Mutating a nanobody against a DinB family protein

The target is a DinB family protein from a Chloroflexota bacterium: MTPEIETYSKYIRKQIADVHAALKGLSEEQLNQRPDVPGANSGYVIATHVLGNARAWVLGIVCGQPLRRDRPGEFAAAGTYEELGKAACALSGEIDAALAVLDRSTLNDRFMPPQELWGEGEAQEITRREGLAHVLEHASMHLWQIQLTLDLISQG

The starting nanobody, numbered sequentially rather than by an antibody scheme: QVQLQESGGGLVQAGGSLRLSCAASGSDIDGFIMDWDRQAPGKQRELVATIGSFGFIKYADSVKGRFTISRDNAKNTVYLQMNSLKPEDTAVYYCNAENVTGADEVLDYWGQGTQVTVSS

Predicted starting complex, target first:
Amino acid sequence: MTPEIETYSKYIRKQIADVHAALKGLSEEQLNQRPDVPGANSGYVIATHVLGNARAWVLGIVCGQPLRRDRPGEFAAAGTYEELGKAACALSGEIDAALAVLDRSTLNDRFMPPQELWGEGEAQEITRREGLAHVLEHASMHLWQIQLTLDLISQG
Amino acid sequence: QVQLQESGGGLVQAGGSLRLSCAASGSDIDGFIMDWDRQAPGKQRELVATIGSFGFIKYADSVKGRFTISRDNAKNTVYLQMNSLKPEDTAVYYCNAENVTGADEVLDYWGQGTQVTVSS
């Protein structure tokens, strides 16, 4: 693994770990509770969505593995802290293994991602490097969202 | 294998301060989520503070504004600065390291604990 790709793997896996850790200590009820704000998501949903995005973008889009994504299911999810931990651990191992064999010479190749793995809107041509940067940006944004969500739940 | 050693506990009067340290050996904690937990006599262990691998921080409501968790990855050490101590803070304080970056299981390590006693 090159230093650049190793850095992506390290920081993506750290973000996944932090998203899971942000939910530590919640009761199962709190973990699956939506704040009293229209359209708000529970901590469990947000974390599930972060894992779904990282899987789709790192393994599917950047590394080219054949995947299907149930994005609507991510926003309907519920479960336990332990289930999230197992999912995070498994995904982190898969990300490290996939990035270990990624060819650095392809990082700037432009390609059209599969529409079904793309988030909202029409898929756009990107580079693999841009795909990896997106995962970091996405995870960081949602980590802050989780923290705000928990503050809202604790206030009632 | 990670070994965690807490230090810095002791007896302090209410309103006082203590700083706990958790020194890790056997592995680099850079990728670990680090916690301080506490257990008072006759009570269940409770989470006090969490610090993520990027420095994300979370506190129990009972200690917000009084306690500060920090990490120094270069020294392989996590700290808990405890200010404005109350008798209710009396407990054994435990350091925990958790790593979810493994391939097939969550790695979870605990220290032996350090006693904090706050006199009225």
């Amino acid at each position: 693994m090159t230093p650049e790709i190793e850095t992506y793997s390290k920081y993506i896996r750290k973000q996944i770990a932090d998203v899971h850790a942000a939910l530590k200590g919640l009761s199962e009820e709190q973990l699956n509770q939506r704040p009293d704000v229209p359209g708000a998501n529970s901590g469990y949903v947000i974390a599930t969505h972060v894992l779904g995005n990282a899987r789709a973008w790192v393994l599917g889009i950047v590394c080219g593995q054949p995947l299907r994504r149930d994005r609507p299911g991510e926003f309907a999810a519920a479960g336990t802290y332990e289930e999230l931990g197992k999912a995070a651990c498994a995904l982190s191992g898969e990300i490290d293994a996939a990035l270990a064999v990624l060819d650095r010479s392809t990082l700037n190749d432009r390609f059209m991602p599969p529409q079904e793995l793309w988030g909202e809107g029409e898929a756009q041509e990107i580079t693999r490097r841009e795909g990896l940067a997106h995962v970091l940006e996405h995870a960081s944004m949602h980590l802050w969202q989780i923290q705000l969500t928990l503050d809202l739940i604790s206030q009632g | 294998q990670v070994q965690l050693q807490e230090s810095g506990g002791g007896l302090v009067q209410a309103g006082g301060s203590l700083r706990l340290s958790c020194a890790a050996s056997g592995s680099d904690i850079d990728g670990f989520i680090m916690d301080w937990d506490r257990q008072a006599p006759g009570k269940q262990r409770e989470l006090v503070a969490t610090i993520g691998s990027f420095g994300f921080i979370k506190y129990a409501d009972s200690v917000k504004g009084r306690f500060t968790i920090s990490r120094d990855n270069a020294k392989n050490t996590v700290y808990l600065q405890m200010n404005s101590l109350k008798p209710e803070d009396t407990a054994v304080y435990y350091c925990n390291a958790e790593n979810v970056t493994g391939a097939d299981e969550v790695l979870d390590y605990w220290g032996q604990g350090t006693q904090v006693t706050v006199s009225s």

Every structure and binding effect described here is a computed prediction, not a measurement.

Is the predicted effect of F56Y on affinity positive, negative, or null? Positive. In the binder's CDR2, F56 lies against target A22, L143 and Q147. Tyrosine keeps the A22 and L143 contacts, hydrogen bonds to Q147, and engages target D18 through packing and its backbone. A ring with a polar tip plausibly suits this partly polar patch, though the gain could also come from new backbone hydrogen bonds nearby. F56Y joins the baseline.

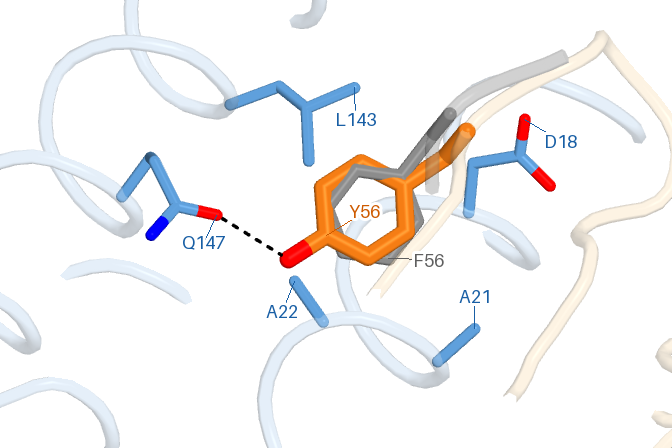
F56Y beside target D18, A22, L143 and Q147, with the old side chain gray, the new one orange and target residues blue. Each close-up shows one of several predicted models, with close polar atoms joined by dashes; the text counts only contacts that most of the models share.

Should I expect K58L to leave binding intact, or change it? Expect a change, much for the worse. K58 in CDR2 hydrogen bonds to the backbone of target A22 and K24, at the end of a helix. A leucine side chain cannot donate those bonds, which probably explains the loss, but the mutant cannot be placed reliably on the target.

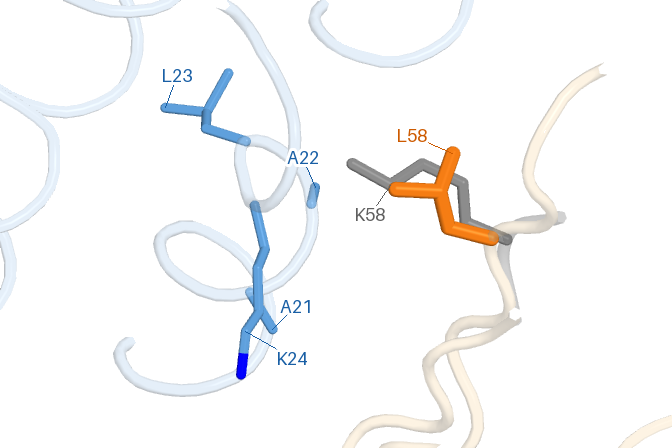
K58L near target A21, A22, L23 and K24.

If S53P were made, would predicted binding suffer? No, it would improve greatly. S53 in CDR2 hydrogen bonds to target K14 and D18. Proline gives up those bonds and rests against target K14 and A17, while binder I33, T50 and F54 gain contacts with target H20, A21 and D18, respectively. Its rigid ring may hold the loop in a shape that fits the helix. S53P is carried forward.

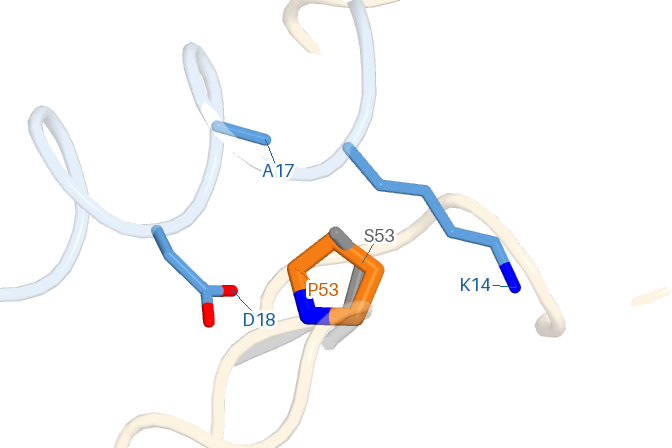
S53P with target K14, A17 and D18.

Which word fits the V106P mutant's predicted binding: stronger or weaker? Neither; it is about equal. V106 in CDR3 touches target G85, and proline also reaches K86 and C89. Elsewhere, binder L47 and V100 lose touch with target G25 and A88, so gains and losses may cancel. The baseline keeps valine.

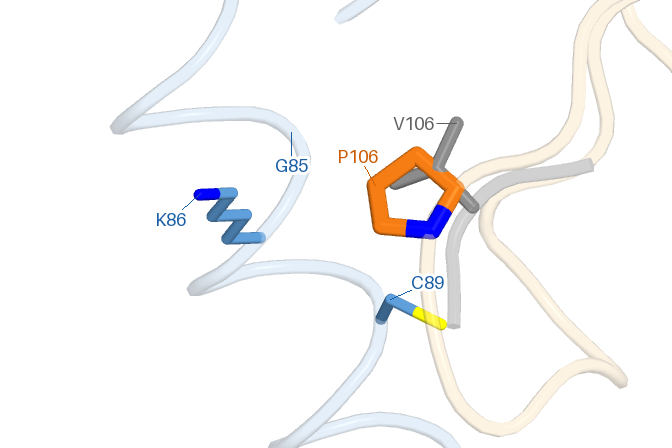
V106P with target G85, K86 and C89.

So if I introduce G55Y, does predicted binding go down? No, it holds steady. G55 in CDR2 makes a backbone hydrogen bond to target D18. Tyrosine preserves it, adds hydrogen bonds to target Q15 and S140, and leans on Q15, L143 and W144. Binder F54 and V100 lose some packing, which may offset the wider footprint. Glycine stays.

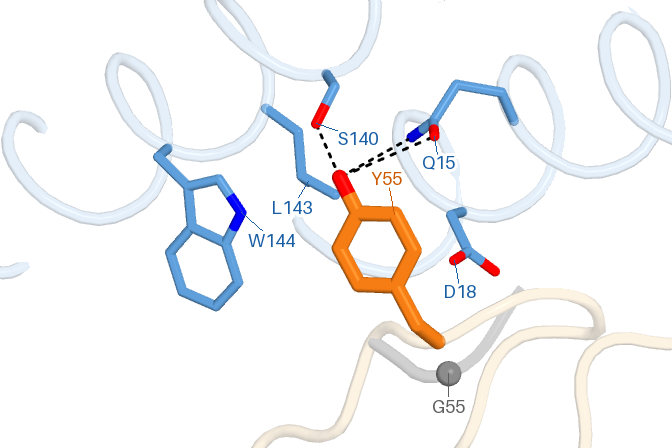
G55Y among target Q15, D18, S140, L143 and W144.

Is the computed effect of G52P on affinity positive, negative, or null? Strongly negative. G52 in CDR2 only grazes target D18 and A21. Proline presses against both, but binder L47, T50 and F54 lose contacts with target G25, A21 and Q15. Despite some new packing by binder Y56 and K58, the loop seems to need glycine's small size or backbone freedom here.

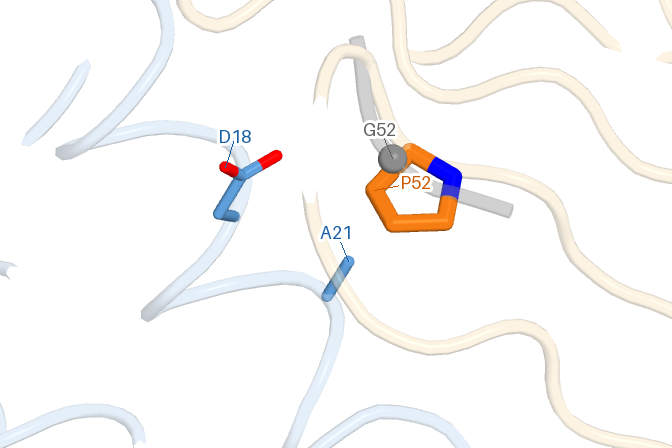
G52P beside target D18 and A21.

Should I expect V100T to leave binding intact, or change it? It is predicted to change it for the worse. V100 in CDR3 nestles against target A17, H20 and A88. Threonine keeps the backbone bond to target S92 but contacts G85 and C89 instead, and binder E98 loses its hydrogen bond to target H20. The two side chains are similar in size, suggesting that this spot prefers a methyl group to a hydroxyl.

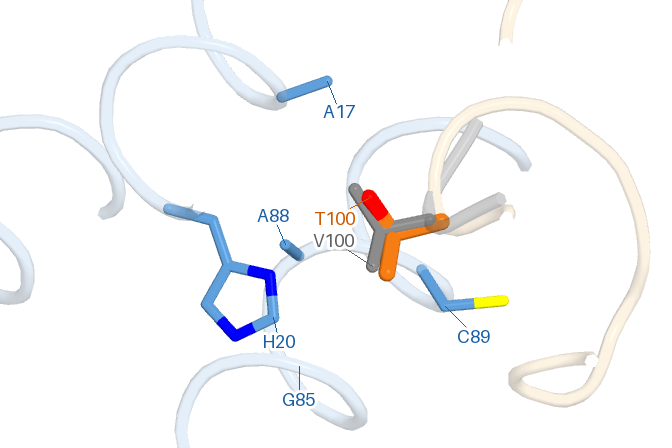
V100T among target A17, H20, G85, A88 and C89.

If F54L+D104G+L107E were made, would modelled binding suffer? No, it would improve. In CDR2, L54 retains phenylalanine's contacts with target Y11, K14 and Q15 and its backbone bond to D18, though not its packing against D18. In CDR3, position 104 only brushes target C89 and position 107 has no lasting contact, before or after, while V100 gains target G85. These contacts do not clearly explain the gain, and no single mutation can take the credit. All three enter the baseline.

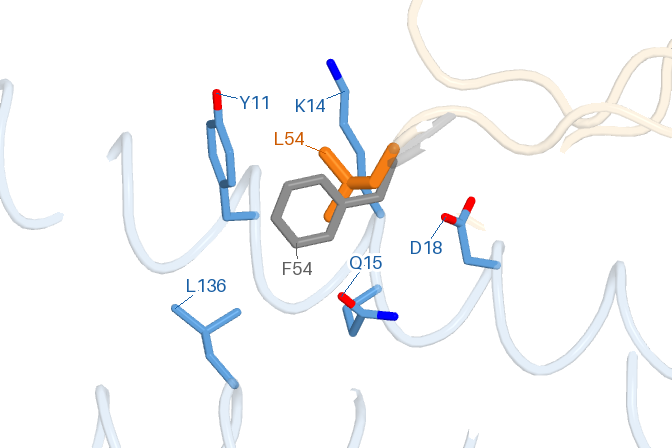
F54L with target Y11, K14, Q15, D18 and L136.

Is the D30Y+K58I+T101W mutant's predicted binding stronger or weaker? Much weaker. In CDR1, Y30 replaces a salt bridge to target K14 with simple packing. Binder I58 touches target A22 but lacks lysine's hydrogen bonds. In CDR3, W101 spreads over target K10, R13 and K14 while losing the backbone bond to R13. Each mutation trades polar bonding for packing, so blame cannot be assigned, although K58L makes position 58 a suspect.

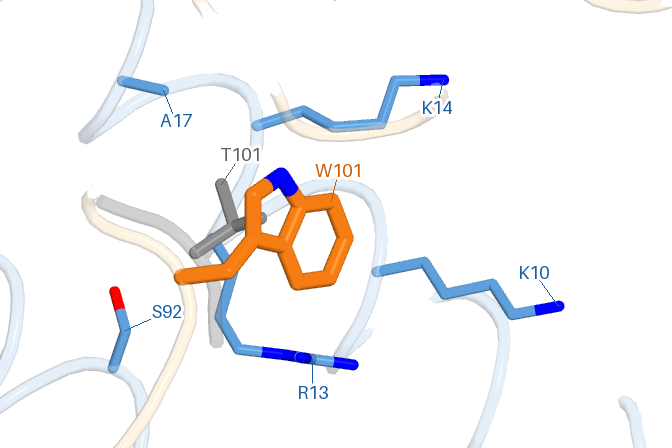
T101W near target K10, R13, K14, A17 and S92.

So if I introduce E98W, does predicted binding go down? Yes, it drops sharply. E98 in CDR3 forms a salt bridge with target K24 and hydrogen bonds to H20 and Y81. Tryptophan lies against both target rings and keeps the H20 bond, but loses the salt bridge and the Y81 bond. Binder I33, T50 and V100 also shed contacts. Both the missing charge and the added bulk probably matter.

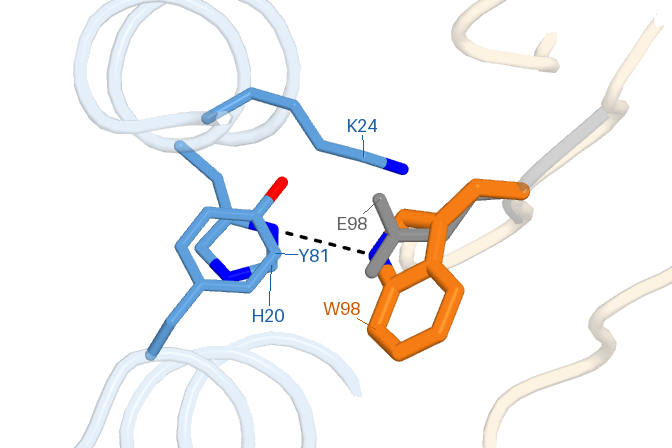
E98W with target H20, K24 and Y81.

Is the predicted effect of G102S on affinity positive, negative, or null? Null. G102 in CDR3 skims target C89, S92 and G93, and serine likewise only skims C89 and S92. Its hydroxyl appears to find no partner, and the baseline is unchanged.

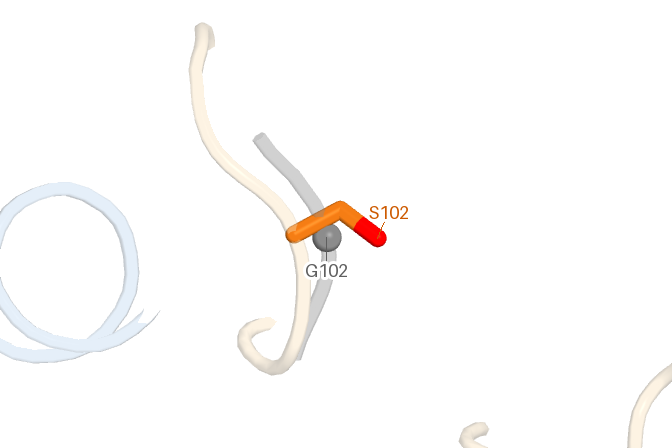
G102S, with no target residue close enough to draw.

Should I expect F32Y+T101V+V106P to leave binding intact, or change it? Expect it to stay intact. Position 32 in CDR1 makes no stable contact with either ring. Binder V101 loses threonine's backbone bond to target R13 but touches R13 and A17, while binder P106 keeps target K86 and C89 and lets go of G85. The backbone bond from binder V100 moves from target S92 to C89. These exchanges seem to balance, and none is kept.

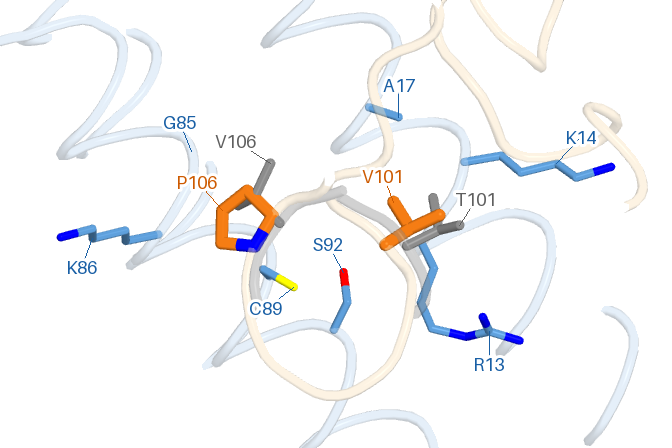
T101V+V106P near target R13, A17, G85, K86, C89 and S92.

If E105Q were made, would computed binding suffer? No, it would hold steady. Both side chains at this CDR3 position make only glancing contact with target C89, so the negative charge appears to contribute little. The baseline keeps E105.

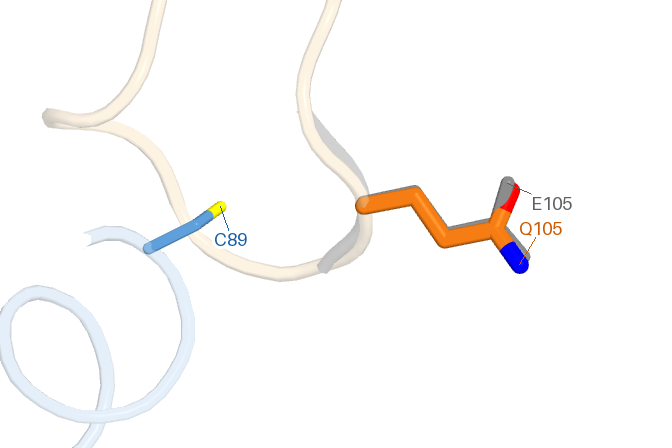
E105Q beside target C89.

Which word fits the predicted binding of Y56M+K58F+V100Y: stronger or weaker? Weaker, by a wide margin. Binder M56 keeps most of tyrosine's packing but loses the hydrogen bond to target Q147. Binder F58 rests on target G25 in place of lysine's bonds to A22 and K24. Binder Y100 hydrogen bonds to target H20, while binder E98 loses its own bond there. Losing K58 is again a plausible cause, but the mutations are not separated.

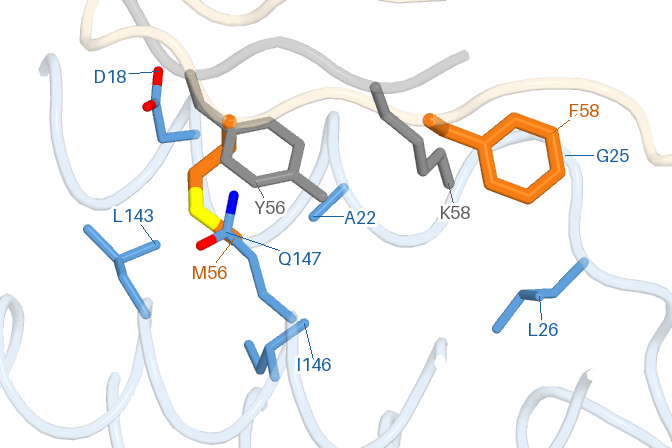
Y56M+K58F near target D18, A22, G25, L143 and Q147.

So if I introduce V106P alone into the present baseline, does predicted binding go down? No, it stays about level. Valine now reaches target G85, K86 and C89, and proline covers the same residues. Either compact, nonpolar side chain seems adequate on this helix, and valine remains.

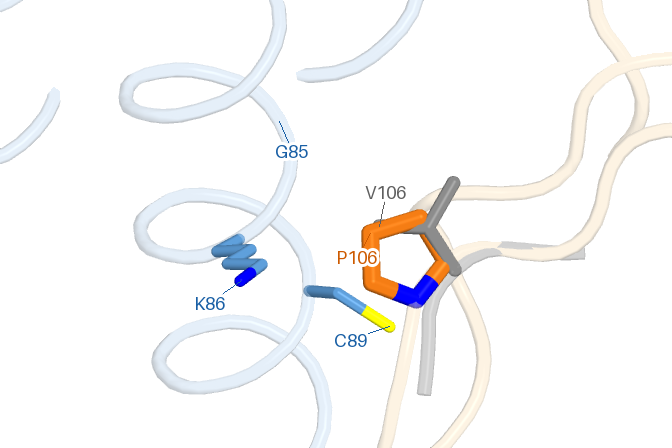
V106P against target G85, K86 and C89.

Is the modelled effect of G31S+T50L+G52Y on affinity positive, negative, or null? Strongly negative. In the baseline, binder G31 lies at the fringe of target K14, binder T50 touches target A21, and binder G52 sits close to target D18 and A21. The mutant yields no trustworthy bound arrangement, so its contacts are unknown. Crowding around target A21 would fit the G52P result, but remains a guess.

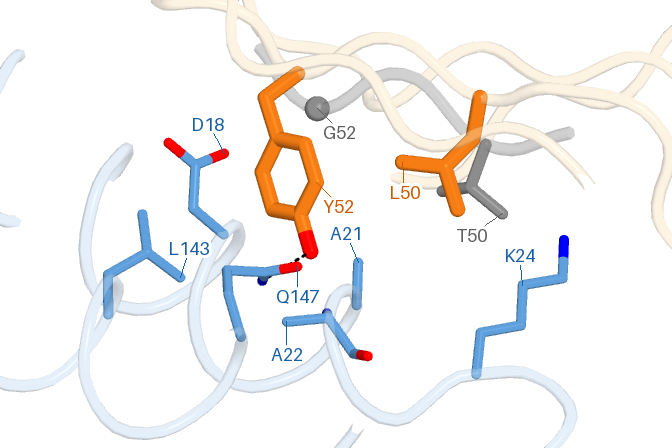
T50L+G52Y near target D18, A21, A22 and K24.

Should I expect P53Q to leave binding intact, or change it? Expect a large change for the worse. Glutamine still touches target K14 and A17 and adds a backbone bond to D18. However, binder G55 loses its bond to D18, and binder T50 comes away from target A21. Serine and glutamine both bond to D18 yet fare far worse than proline, which suggests that loop shape matters more here than hydrogen bonding.

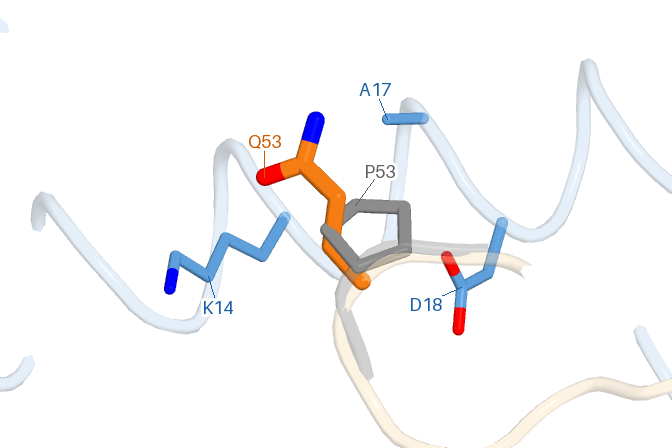
P53Q with target K14, A17 and D18.

If Y56F were made, would predicted binding suffer? No, it would hold steady. Phenylalanine keeps the contacts with target D18, A21, A22 and L143, and touches Q147 without hydrogen bonding to it. Tyrosine's earlier advantage thus seems to depend on context, perhaps fading once the neighboring CDR2 residues have changed. The baseline retains Y56.

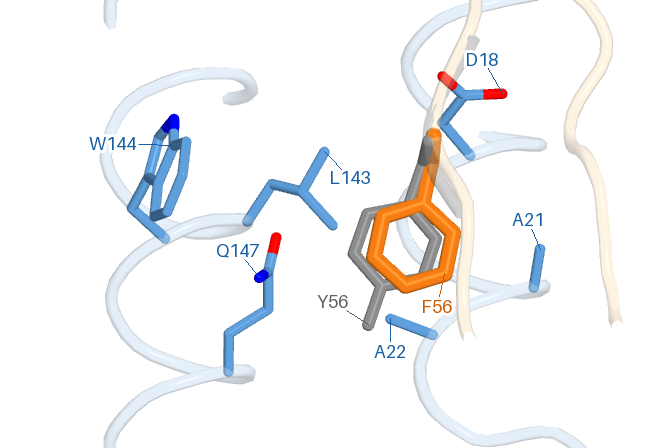
Y56F among target D18, A21, A22, L143 and Q147.

The best design overall carries S53P+F54L+F56Y+D104G+L107E. Its interface is modelled with confidence, and it is predicted to bind far better than the starting nanobody.

Its sequence is: QVQLQESGGGLVQAGGSLRLSCAASGSDIDGFIMDWDRQAPGKQRELVATIGPLGYIKYADSVKGRFTISRDNAKNTVYLQMNSLKPEDTAVYYCNAENVTGAGEVEDYWGQGTQVTVSS

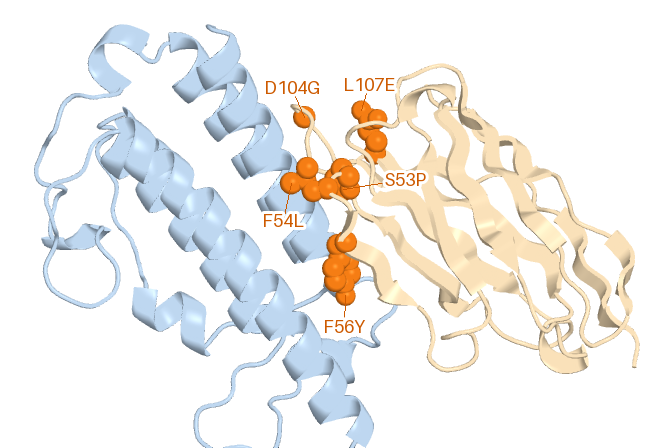
The final complex, with the target pale blue, the binder pale orange and side chains that differ from the start as orange spheres.

Against this target, the predictions favor a CDR2 fitted closely to the helix face running from target K14 to A22. That means glycine at binder position 52, proline at 53, a hydrophobic residue such as leucine at 54, and tyrosine or phenylalanine at 56, with the backbone of 54 to 56 bonding to target D18. In CDR3, they favor valine at 100 and accept valine or proline at 106.

They also favor keeping the polar anchors: binder K58 for the backbone of target A22 and K24, and binder E98 for target H20, K24 and Y81. Binder D35 and N96 also hold target K24, and binder D30 pairs with target K14, though none is tested alone. Mild changes at binder positions 102 and 105 make little predicted difference. The changes to avoid are swapping the anchors for hydrophobic bulk, filling the space at binder G52, replacing P53, and putting a polar side chain at position 100.